# Substitutions in an antibody Fv against a fungal nucleic acid-binding protein

The starting design is an antibody Fv modelled against a nucleic acid-binding protein from Agaricomycetes. Its heavy chain rests on the target's strands, and its light chain lies mainly along a helix. All structures and binding effects here are predicted, not measured, and may be mistaken.

Target: MPPMILQGIVTKSGFMRKTATVTVTRWVVHKITGKRIQRSRKFLVHDEQNKLRQDDLITIQNCPPVSAKKRFTLKHILKSPFAERELSRARFAEGNATPSTSASSGAQAA

Starting design: VH: QVQLVQSGAEVKKPGSSVKVSCKASGGTSIFYQIHWVRQAPGQGLEWIGRIIPFVGLINYNQKFKGRATITADKSTSTAYMELSSLRSEDTAVYYCARIDLGSGPPGEYWGQGTLVTVSS VL: QIQLTQSPSSLSASVGDRVTITCSASSSVQLMYWYQQKPGKAPKAWIYYADILDSGVPSRFSGSGSGTDYTLTISSLQPEDFATYYCQQRDSYPWTFGGGTKVEIK

In silico complex, binder last:
Amino acid sequence: MPPMILQGIVTKSGFMRKTATVTVTRWVVHKITGKRIQRSRKFLVHDEQNKLRQDDLITIQNCPPVSAKKRFTLKHILKSPFAERELSRARFAEGNATPSTSASSGAQAA
Amino acid sequence: QVQLVQSGAEVKKPGSSVKVSCKASGGTSIFYQIHWVRQAPGQGLEWIGRIIPFVGLINYNQKFKGRATITADKSTSTAYMELSSLRSEDTAVYYCARIDLGSGPPGEYWGQGTLVTVSS
Amino acid sequence: QIQLTQSPSSLSASVGDRVTITCSASSSVQLMYWYQQKPGKAPKAWIYYADILDSGVPSRFSGSGSGTDYTLTISSLQPEDFATYYCQQRDSYPWTFGGGTKVEIK
């Protein structure tokens, strides 16, 4: 069976080693009205390398419990302000005047 | 190209509230953020908070928590900032700014500003 | 929260002068930005990531720094550079700005 994969935004990091809080928003059907509504849920996510920073757009994957409340781990970083900064610096140093930073920074976690 | 148009200037009495709107046109990213920043006359810039509308995530500056309410209407591409219990020191120009995560520079756009005057 | 202290708060300089503005952070910052603001106008993004000029910014502007200490330099001041300049950090919420440096032409 394929693992469950969710997409979310890192909302808190640095409060605990190897742990980040990730907010995942989903569309669900309201039980009474039948209308589609937006719901958000926070997950504690295992971050083995302490890579995650606030505002990172990531995917998370369920995993065997790392702790009582950590049942998800980092799968991929899709976009990151800090990663985009490093890409911009690398291009600037290499090309000495490439100001564009339009490239996606969706780095795969190793 | 993205343009942000804010609602017009307002004059308010102390103790009342104000709701400033920020309507976006253009833009294709669903991971955009709307930030609110204010500037009192002759003073510097002060961050109030932000919203990521498609995620429903909101952060407030603790200074304004309890008084500021940031919302968005995705169907009209309009964000709102409401400030309650107004005082004279809330007199400022209020700006909205849009930032598209992952667009890189210059993925940042500012509204024209809304002057809110709080006087008795 | 990260507090940013700009120095000087204002300065007067002649056309052609070299101008340096500093921004000091209360803790280490990686995402430092600079804005230019002219009276009656919204701030304009000027320098991203401490040292990358926004599109259309003249090459006489440069930025440098890391950790807690950052600078903006104008190598040869021009009349159109009269403005107030702000640093801003995006490492943590709340986002914070420096107090600004007003640059006036003598």

Binder residues carry H: or L: for the heavy or light chain, and target residues have no prefix. Numbering is sequential along each chain.

On the strands, H:F31 meets L57, H:V55 meets I9 and H:L57 meets T11, while H:R50 forms a salt bridge with D55. On the helix, L:Q30, L:L31 and L:D91 surround F82, L:Y49 lies against R85 and S88, and L:D51 pairs with R89. Each mutant is made from and compared with the reference, the best design so far.

1. Is binding preserved in the H:V55L mutant? Yes, it is predicted to be essentially preserved. In CDR-H2, leucine keeps valine's contact with I9 and its backbone hydrogen bond with S40, though not the one with T25. The longer side chain seems to fit without adding anything, so the starting design remains the reference.

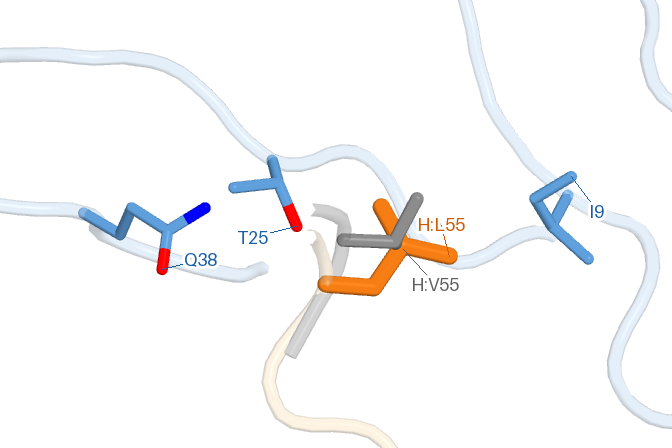
H:V55L, with the old side chain in gray, the new one in orange, and target residues I9, T25 and Q38 in blue. Throughout, dashed lines are the polar contacts of just the one model drawn; only those that persist from model to model count as bonds in the text.

2. Would you expect L:Y49E to help this binder engage the target? No, it is predicted to hinder engagement severely. The CDR-L2 tyrosine lies against R85 and S88 and has a backbone hydrogen bond with R89. Glutamate leaves the binder without a reliable placement, suggesting that a negative charge cannot replace the ring, even near arginines. Tyrosine stays.

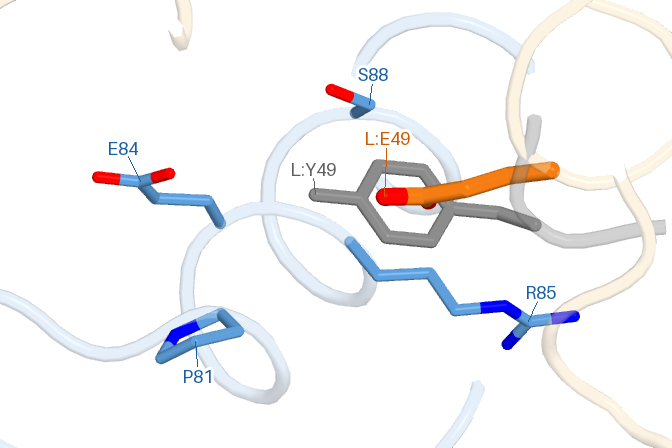
L:Y49E with target residues P81, E84, R85 and S88.

3. If you try L:D91S, what outcome would you anticipate? Essentially no change in predicted binding. The CDR-L3 aspartate touches F82, whereas serine finds no lasting partner. Elsewhere H:S103 gains a backbone hydrogen bond with E84, so the lost contact may be either minor or offset. The reference is unchanged.

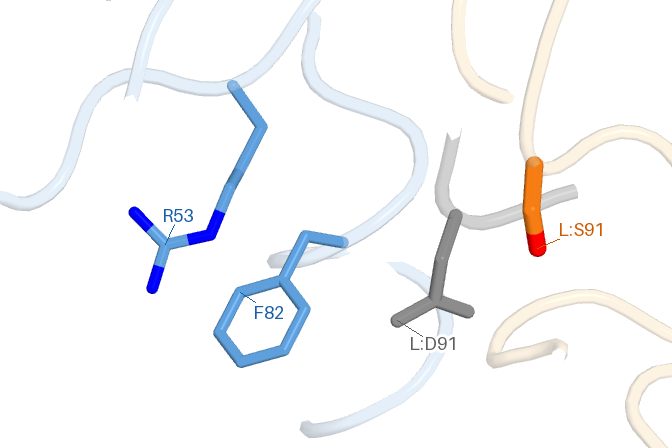
L:D91S with target residues R53 and F82.

4. So if you introduce L:Y93I, does binding go down? No, it is predicted to hold steady. This CDR-L3 tyrosine lies against Q54 and D55 and hydrogen-bonds to D55, while isoleucine only grazes Q54. The contacts do not explain why the loss costs so little. The substitution is not kept.

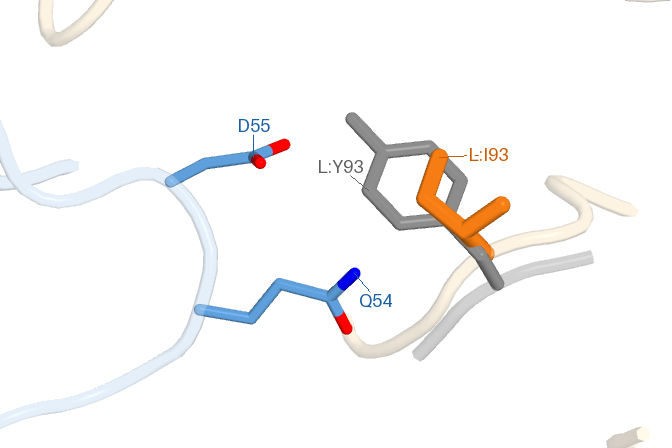
L:Y93I with target residues Q54 and D55.

5. Is binding preserved with H:I52V? Preserved and improved, according to the prediction. The CDR-H2 isoleucine has no steady partner, but valine meets I9 as the binder shifts. H:V55 gains contact with V24, and the backbone hydrogen bond with T25 passes from H:V55 to H:F54. The smaller side chain probably lets the loop settle onto the strands. This mutant becomes the reference.

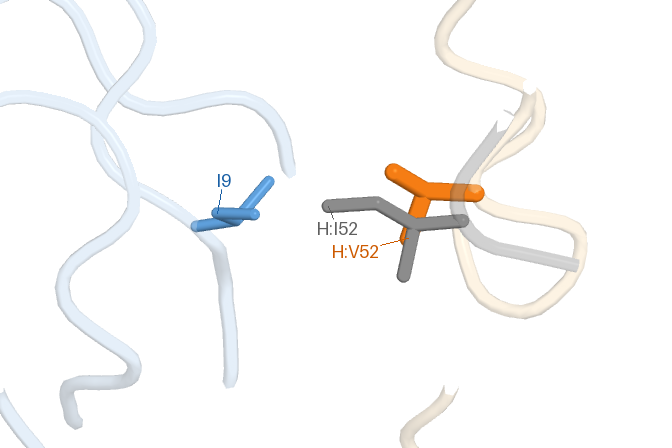
H:I52V with target residue I9.

6. Would you expect L:Y49R to help engagement? No, modelled engagement is far poorer. Tyrosine now rests on E84 and R85, and with arginine no dependable binding position emerges. Since both charges fare badly here, losing the aromatic ring is a likely common cause. The reference stands.

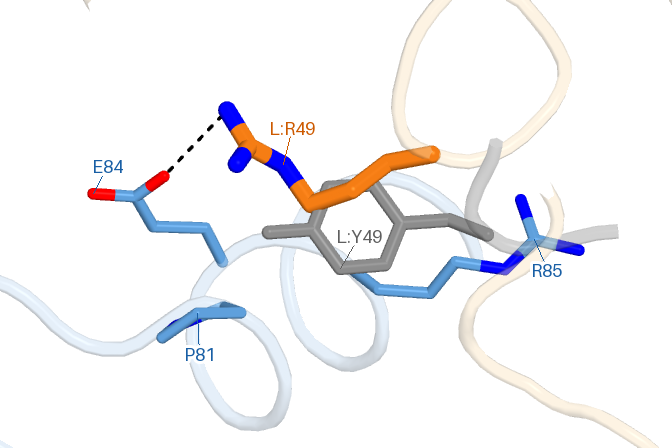
L:Y49R with target residues P81, E84 and R85.

7. What would you anticipate from H:G102L? An improvement in predicted binding. The CDR-H3 glycine only brushes K79, whereas leucine reaches L57 and L78. The binder shifts, and H:S103 gains a backbone hydrogen bond with K79. Covering two hydrophobic side chains that glycine cannot reach plausibly explains the gain. The reference is now H:I52V + H:G102L.

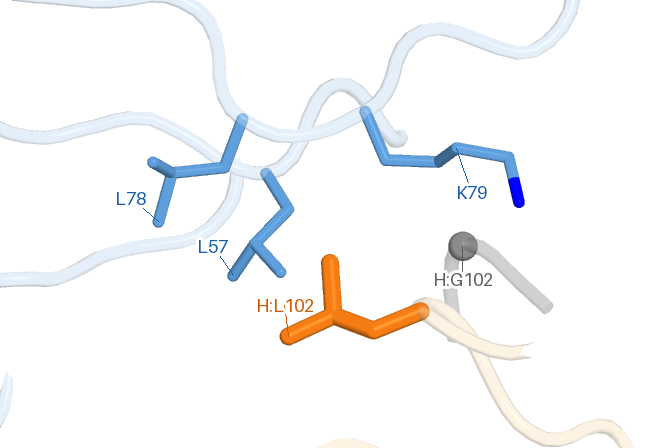
H:G102L with target residues L57, L78 and K79.

8. If you introduce H:Q33L, does binding go down? No, computed binding holds steady. The CDR-H1 glutamine hardly reaches D55, and leucine makes no consistent contact. The binder shifts, L:D51 swaps its salt bridge from R89 to R85, and L:Y49 and L:G65 gain backbone hydrogen bonds with R85. The rearrangement brings no clear advantage, so glutamine stays.

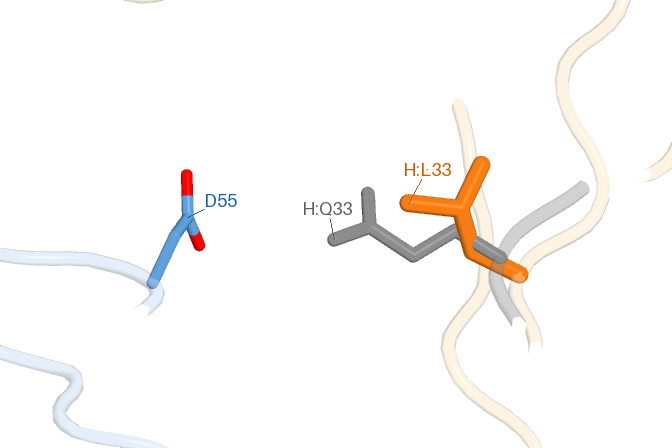
H:Q33L with target residue D55.

9. Is binding preserved in the L:Y49H mutant? Yes, the prediction is essentially unchanged. Histidine keeps tyrosine's contacts with E84 and R85 and loses the one with S88. Unlike glutamate and arginine, it offers an aromatic ring, which seems to be what this stretch of helix suits. The reference keeps tyrosine.

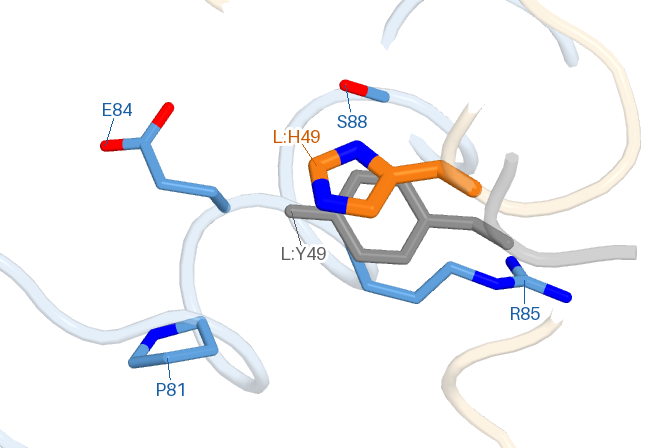
L:Y49H with target residues P81, E84, R85 and S88.

10. Would you expect H:V52F to help? No, it is predicted to hinder engagement greatly. Phenylalanine still meets I9, but the binder moves: H:F54 leaves G8 and L57 to lean on T25, and H:F31 trades Q7 for I9. The bulky ring probably displaces CDR-H2, and a new hydrogen bond between H:Q33 and D55 does not compensate. Valine stays.

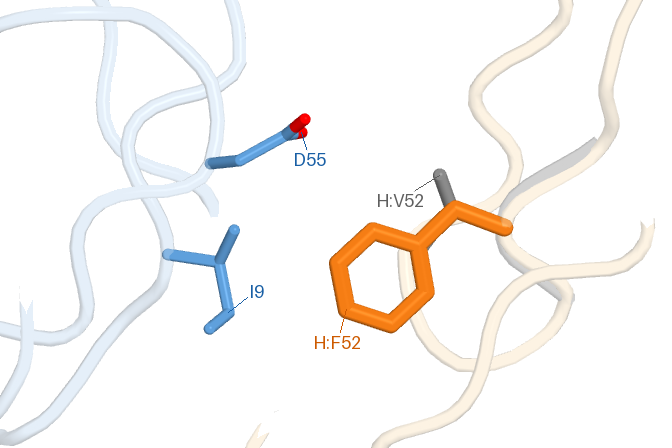
H:V52F with target residues I9 and D55, the old binder laid onto the new pose.

11. If you try H:V55I, what would you anticipate? A decline in predicted binding. Isoleucine touches I9, T23 and V24 as valine does, but the backbone hydrogen bond with S40 disappears and H:F54 loses G8. Leucine keeps that bond in the starting design, so shape may matter more than size here. The reference is unchanged.

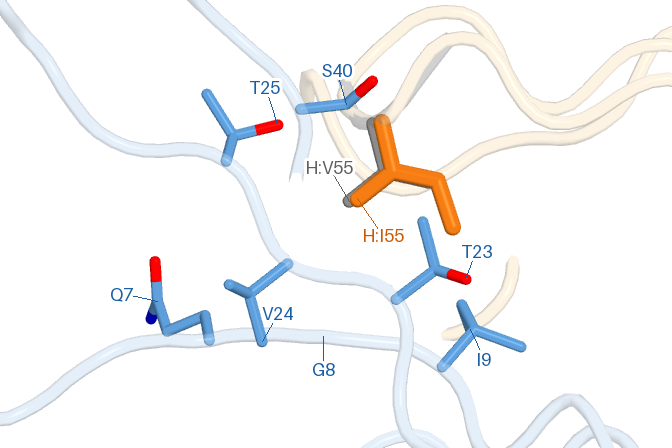
H:V55I with target residues including G8, I9, T23, V24 and S40.

12. So does binding go down with L:Q30H? No, it is expected to stay level. The CDR-L1 glutamine touches F82 and R85 and has a backbone hydrogen bond with R85. Histidine keeps only F82 as the binder shifts, suggesting that this position's links to R85 are dispensable. The substitution is not carried forward.

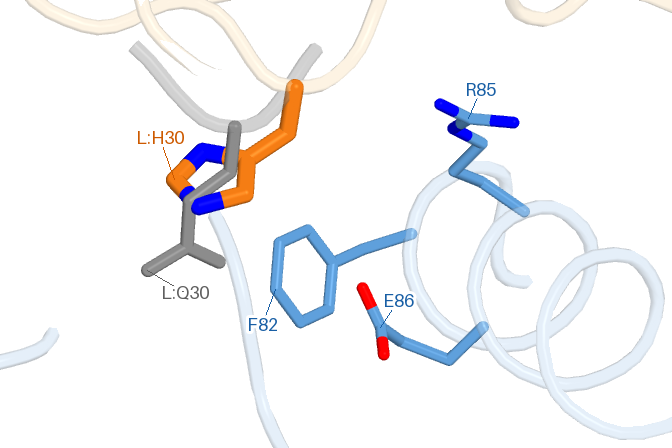
L:Q30H with target residues F82, R85 and E86.

13. Is binding preserved with L:I52T? Yes, and it is predicted to improve. The CDR-L2 isoleucine rests against S88 and F92, while threonine hydrogen-bonds to S88. The binder shifts, L:Y49 gains a hydrogen bond with E84 and a backbone one with R85, and L:D51 switches from R89 to R85. Similar changes around R85 bring no gain in H:Q33L, so the bonds with S88 and E84 may matter more. The substitution joins the reference.

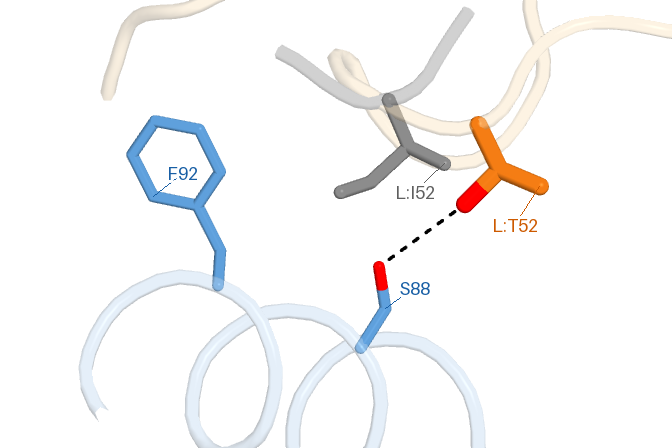
L:I52T with target residues S88 and F92.

14. Would you expect L:D91P to help engagement? No, predicted engagement falls sharply. Proline keeps the F82 contact and adds a backbone hydrogen bond with Q54. However, H:V55 loses I9, L:Y49 loses its backbone bond with R85, and L:D51 returns to R89. Because serine is tolerated here, proline's rigid backbone is a likelier cause than the missing charge. Aspartate stays.

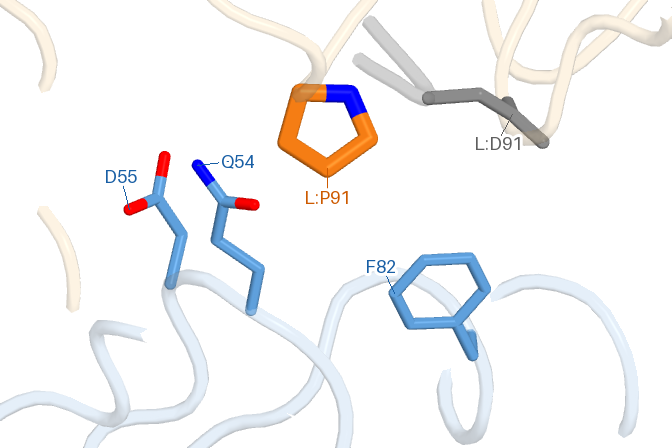
L:D91P with target residues Q54, D55 and F82.

15. What outcome would you anticipate for H:F54I? A large decline in modelled binding. The CDR-H2 phenylalanine spans G8, I9 and L57, whereas isoleucine touches only T25, keeping the backbone hydrogen bond there. H:V55 also loses V24, and L:T52 loses its bond with S88. This patch appears to need a broad ring, and the reference retains it.

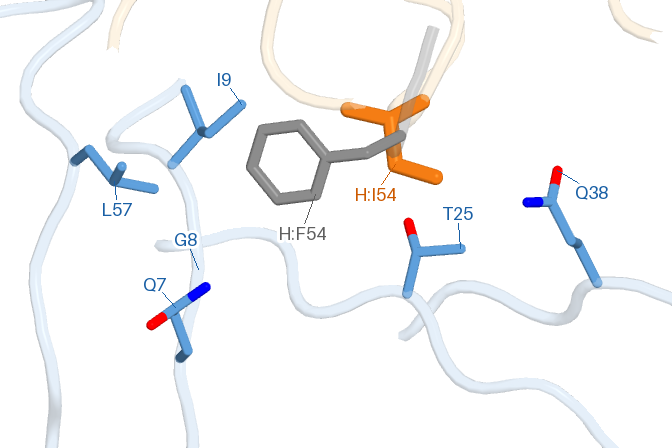
H:F54I with target residues including G8, I9, T25 and L57.

16. If you introduce H:L101M, does binding drop? No, it holds steady in the prediction. The CDR-H3 leucine skims I9, L57 and K79, and methionine sits more fully against I9 and L57. The cost of ordering a more flexible side chain may cancel that gain. Leucine stays.

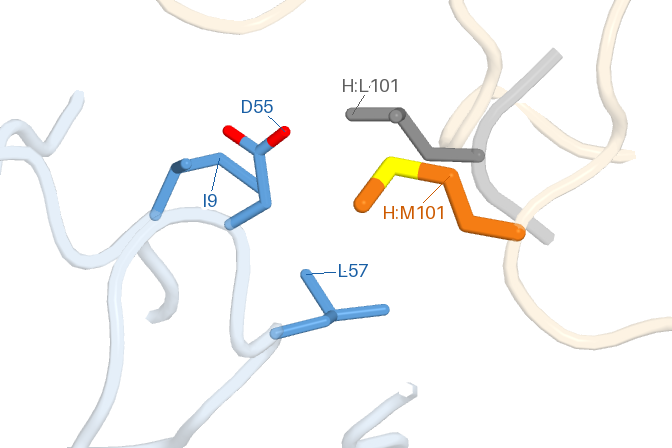
H:L101M with target residues I9, D55 and L57.

17. Is binding preserved in the L:A50W mutant? No, it is predicted to be greatly reduced. The CDR-L2 alanine just grazes R85, while tryptophan presses on R85 and R89. L:Q30 gains side contact with R85, but that arginine loses its salt bridge with L:D51 and its backbone hydrogen bonds with L:Y49 and L:G65. The large ring seems to crowd out this polar network, and the substitution is dropped.

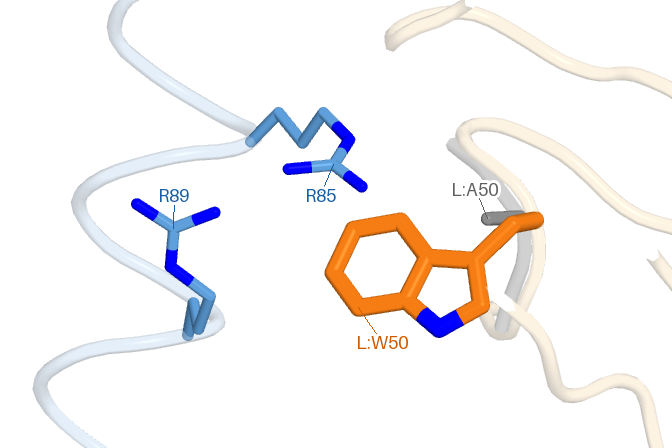
L:A50W with target residues R85 and R89.

The best design overall is H:I52V + H:G102L + L:I52T. It is predicted to bind far better than the starting design, and its interface is modelled with confidence.

Final design: VH: QVQLVQSGAEVKKPGSSVKVSCKASGGTSIFYQIHWVRQAPGQGLEWIGRIVPFVGLINYNQKFKGRATITADKSTSTAYMELSSLRSEDTAVYYCARIDLLSGPPGEYWGQGTLVTVSS VL: QIQLTQSPSSLSASVGDRVTITCSASSSVQLMYWYQQKPGKAPKAWIYYADTLDSGVPSRFSGSGSGTDYTLTISSLQPEDFATYYCQQRDSYPWTFGGGTKVEIK

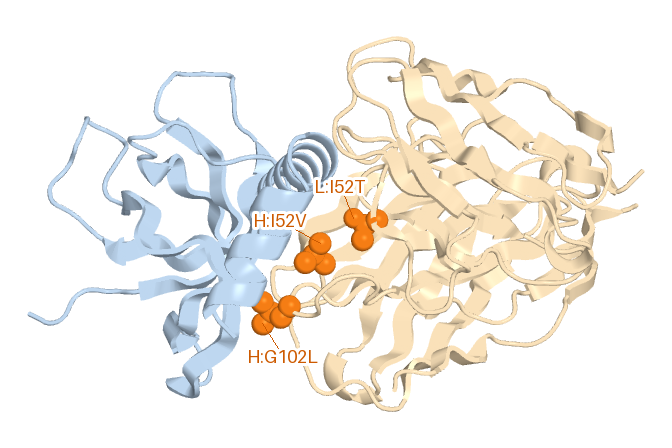
The final complex, with the target in pale blue, the binder in pale orange, and the side chains of H:I52V + H:G102L + L:I52T as orange spheres.

On the target's strands, the predictions favor closely fitted hydrophobic side chains: an aromatic ring at H:54 over G8, I9 and L57, a small valine at H:52, valine or leucine at H:55, and leucine at H:102 against L57 and L78. H:F31, H:L57 and the H:R50 salt bridge with D55 also sit on this surface, though no mutant tests them.

On the helix, they favor a ring at L:49 against E84 and R85, threonine at L:52 to hydrogen-bond with S88, and a small residue at L:50 that leaves R85 free to reach L:D51. Positions H:33, H:101, L:30 and L:93 each tolerate the one alternative tried. The predictions argue against glutamate or arginine at L:49, large rings at H:52 or L:50, isoleucine at H:54 or H:55, and proline at L:91.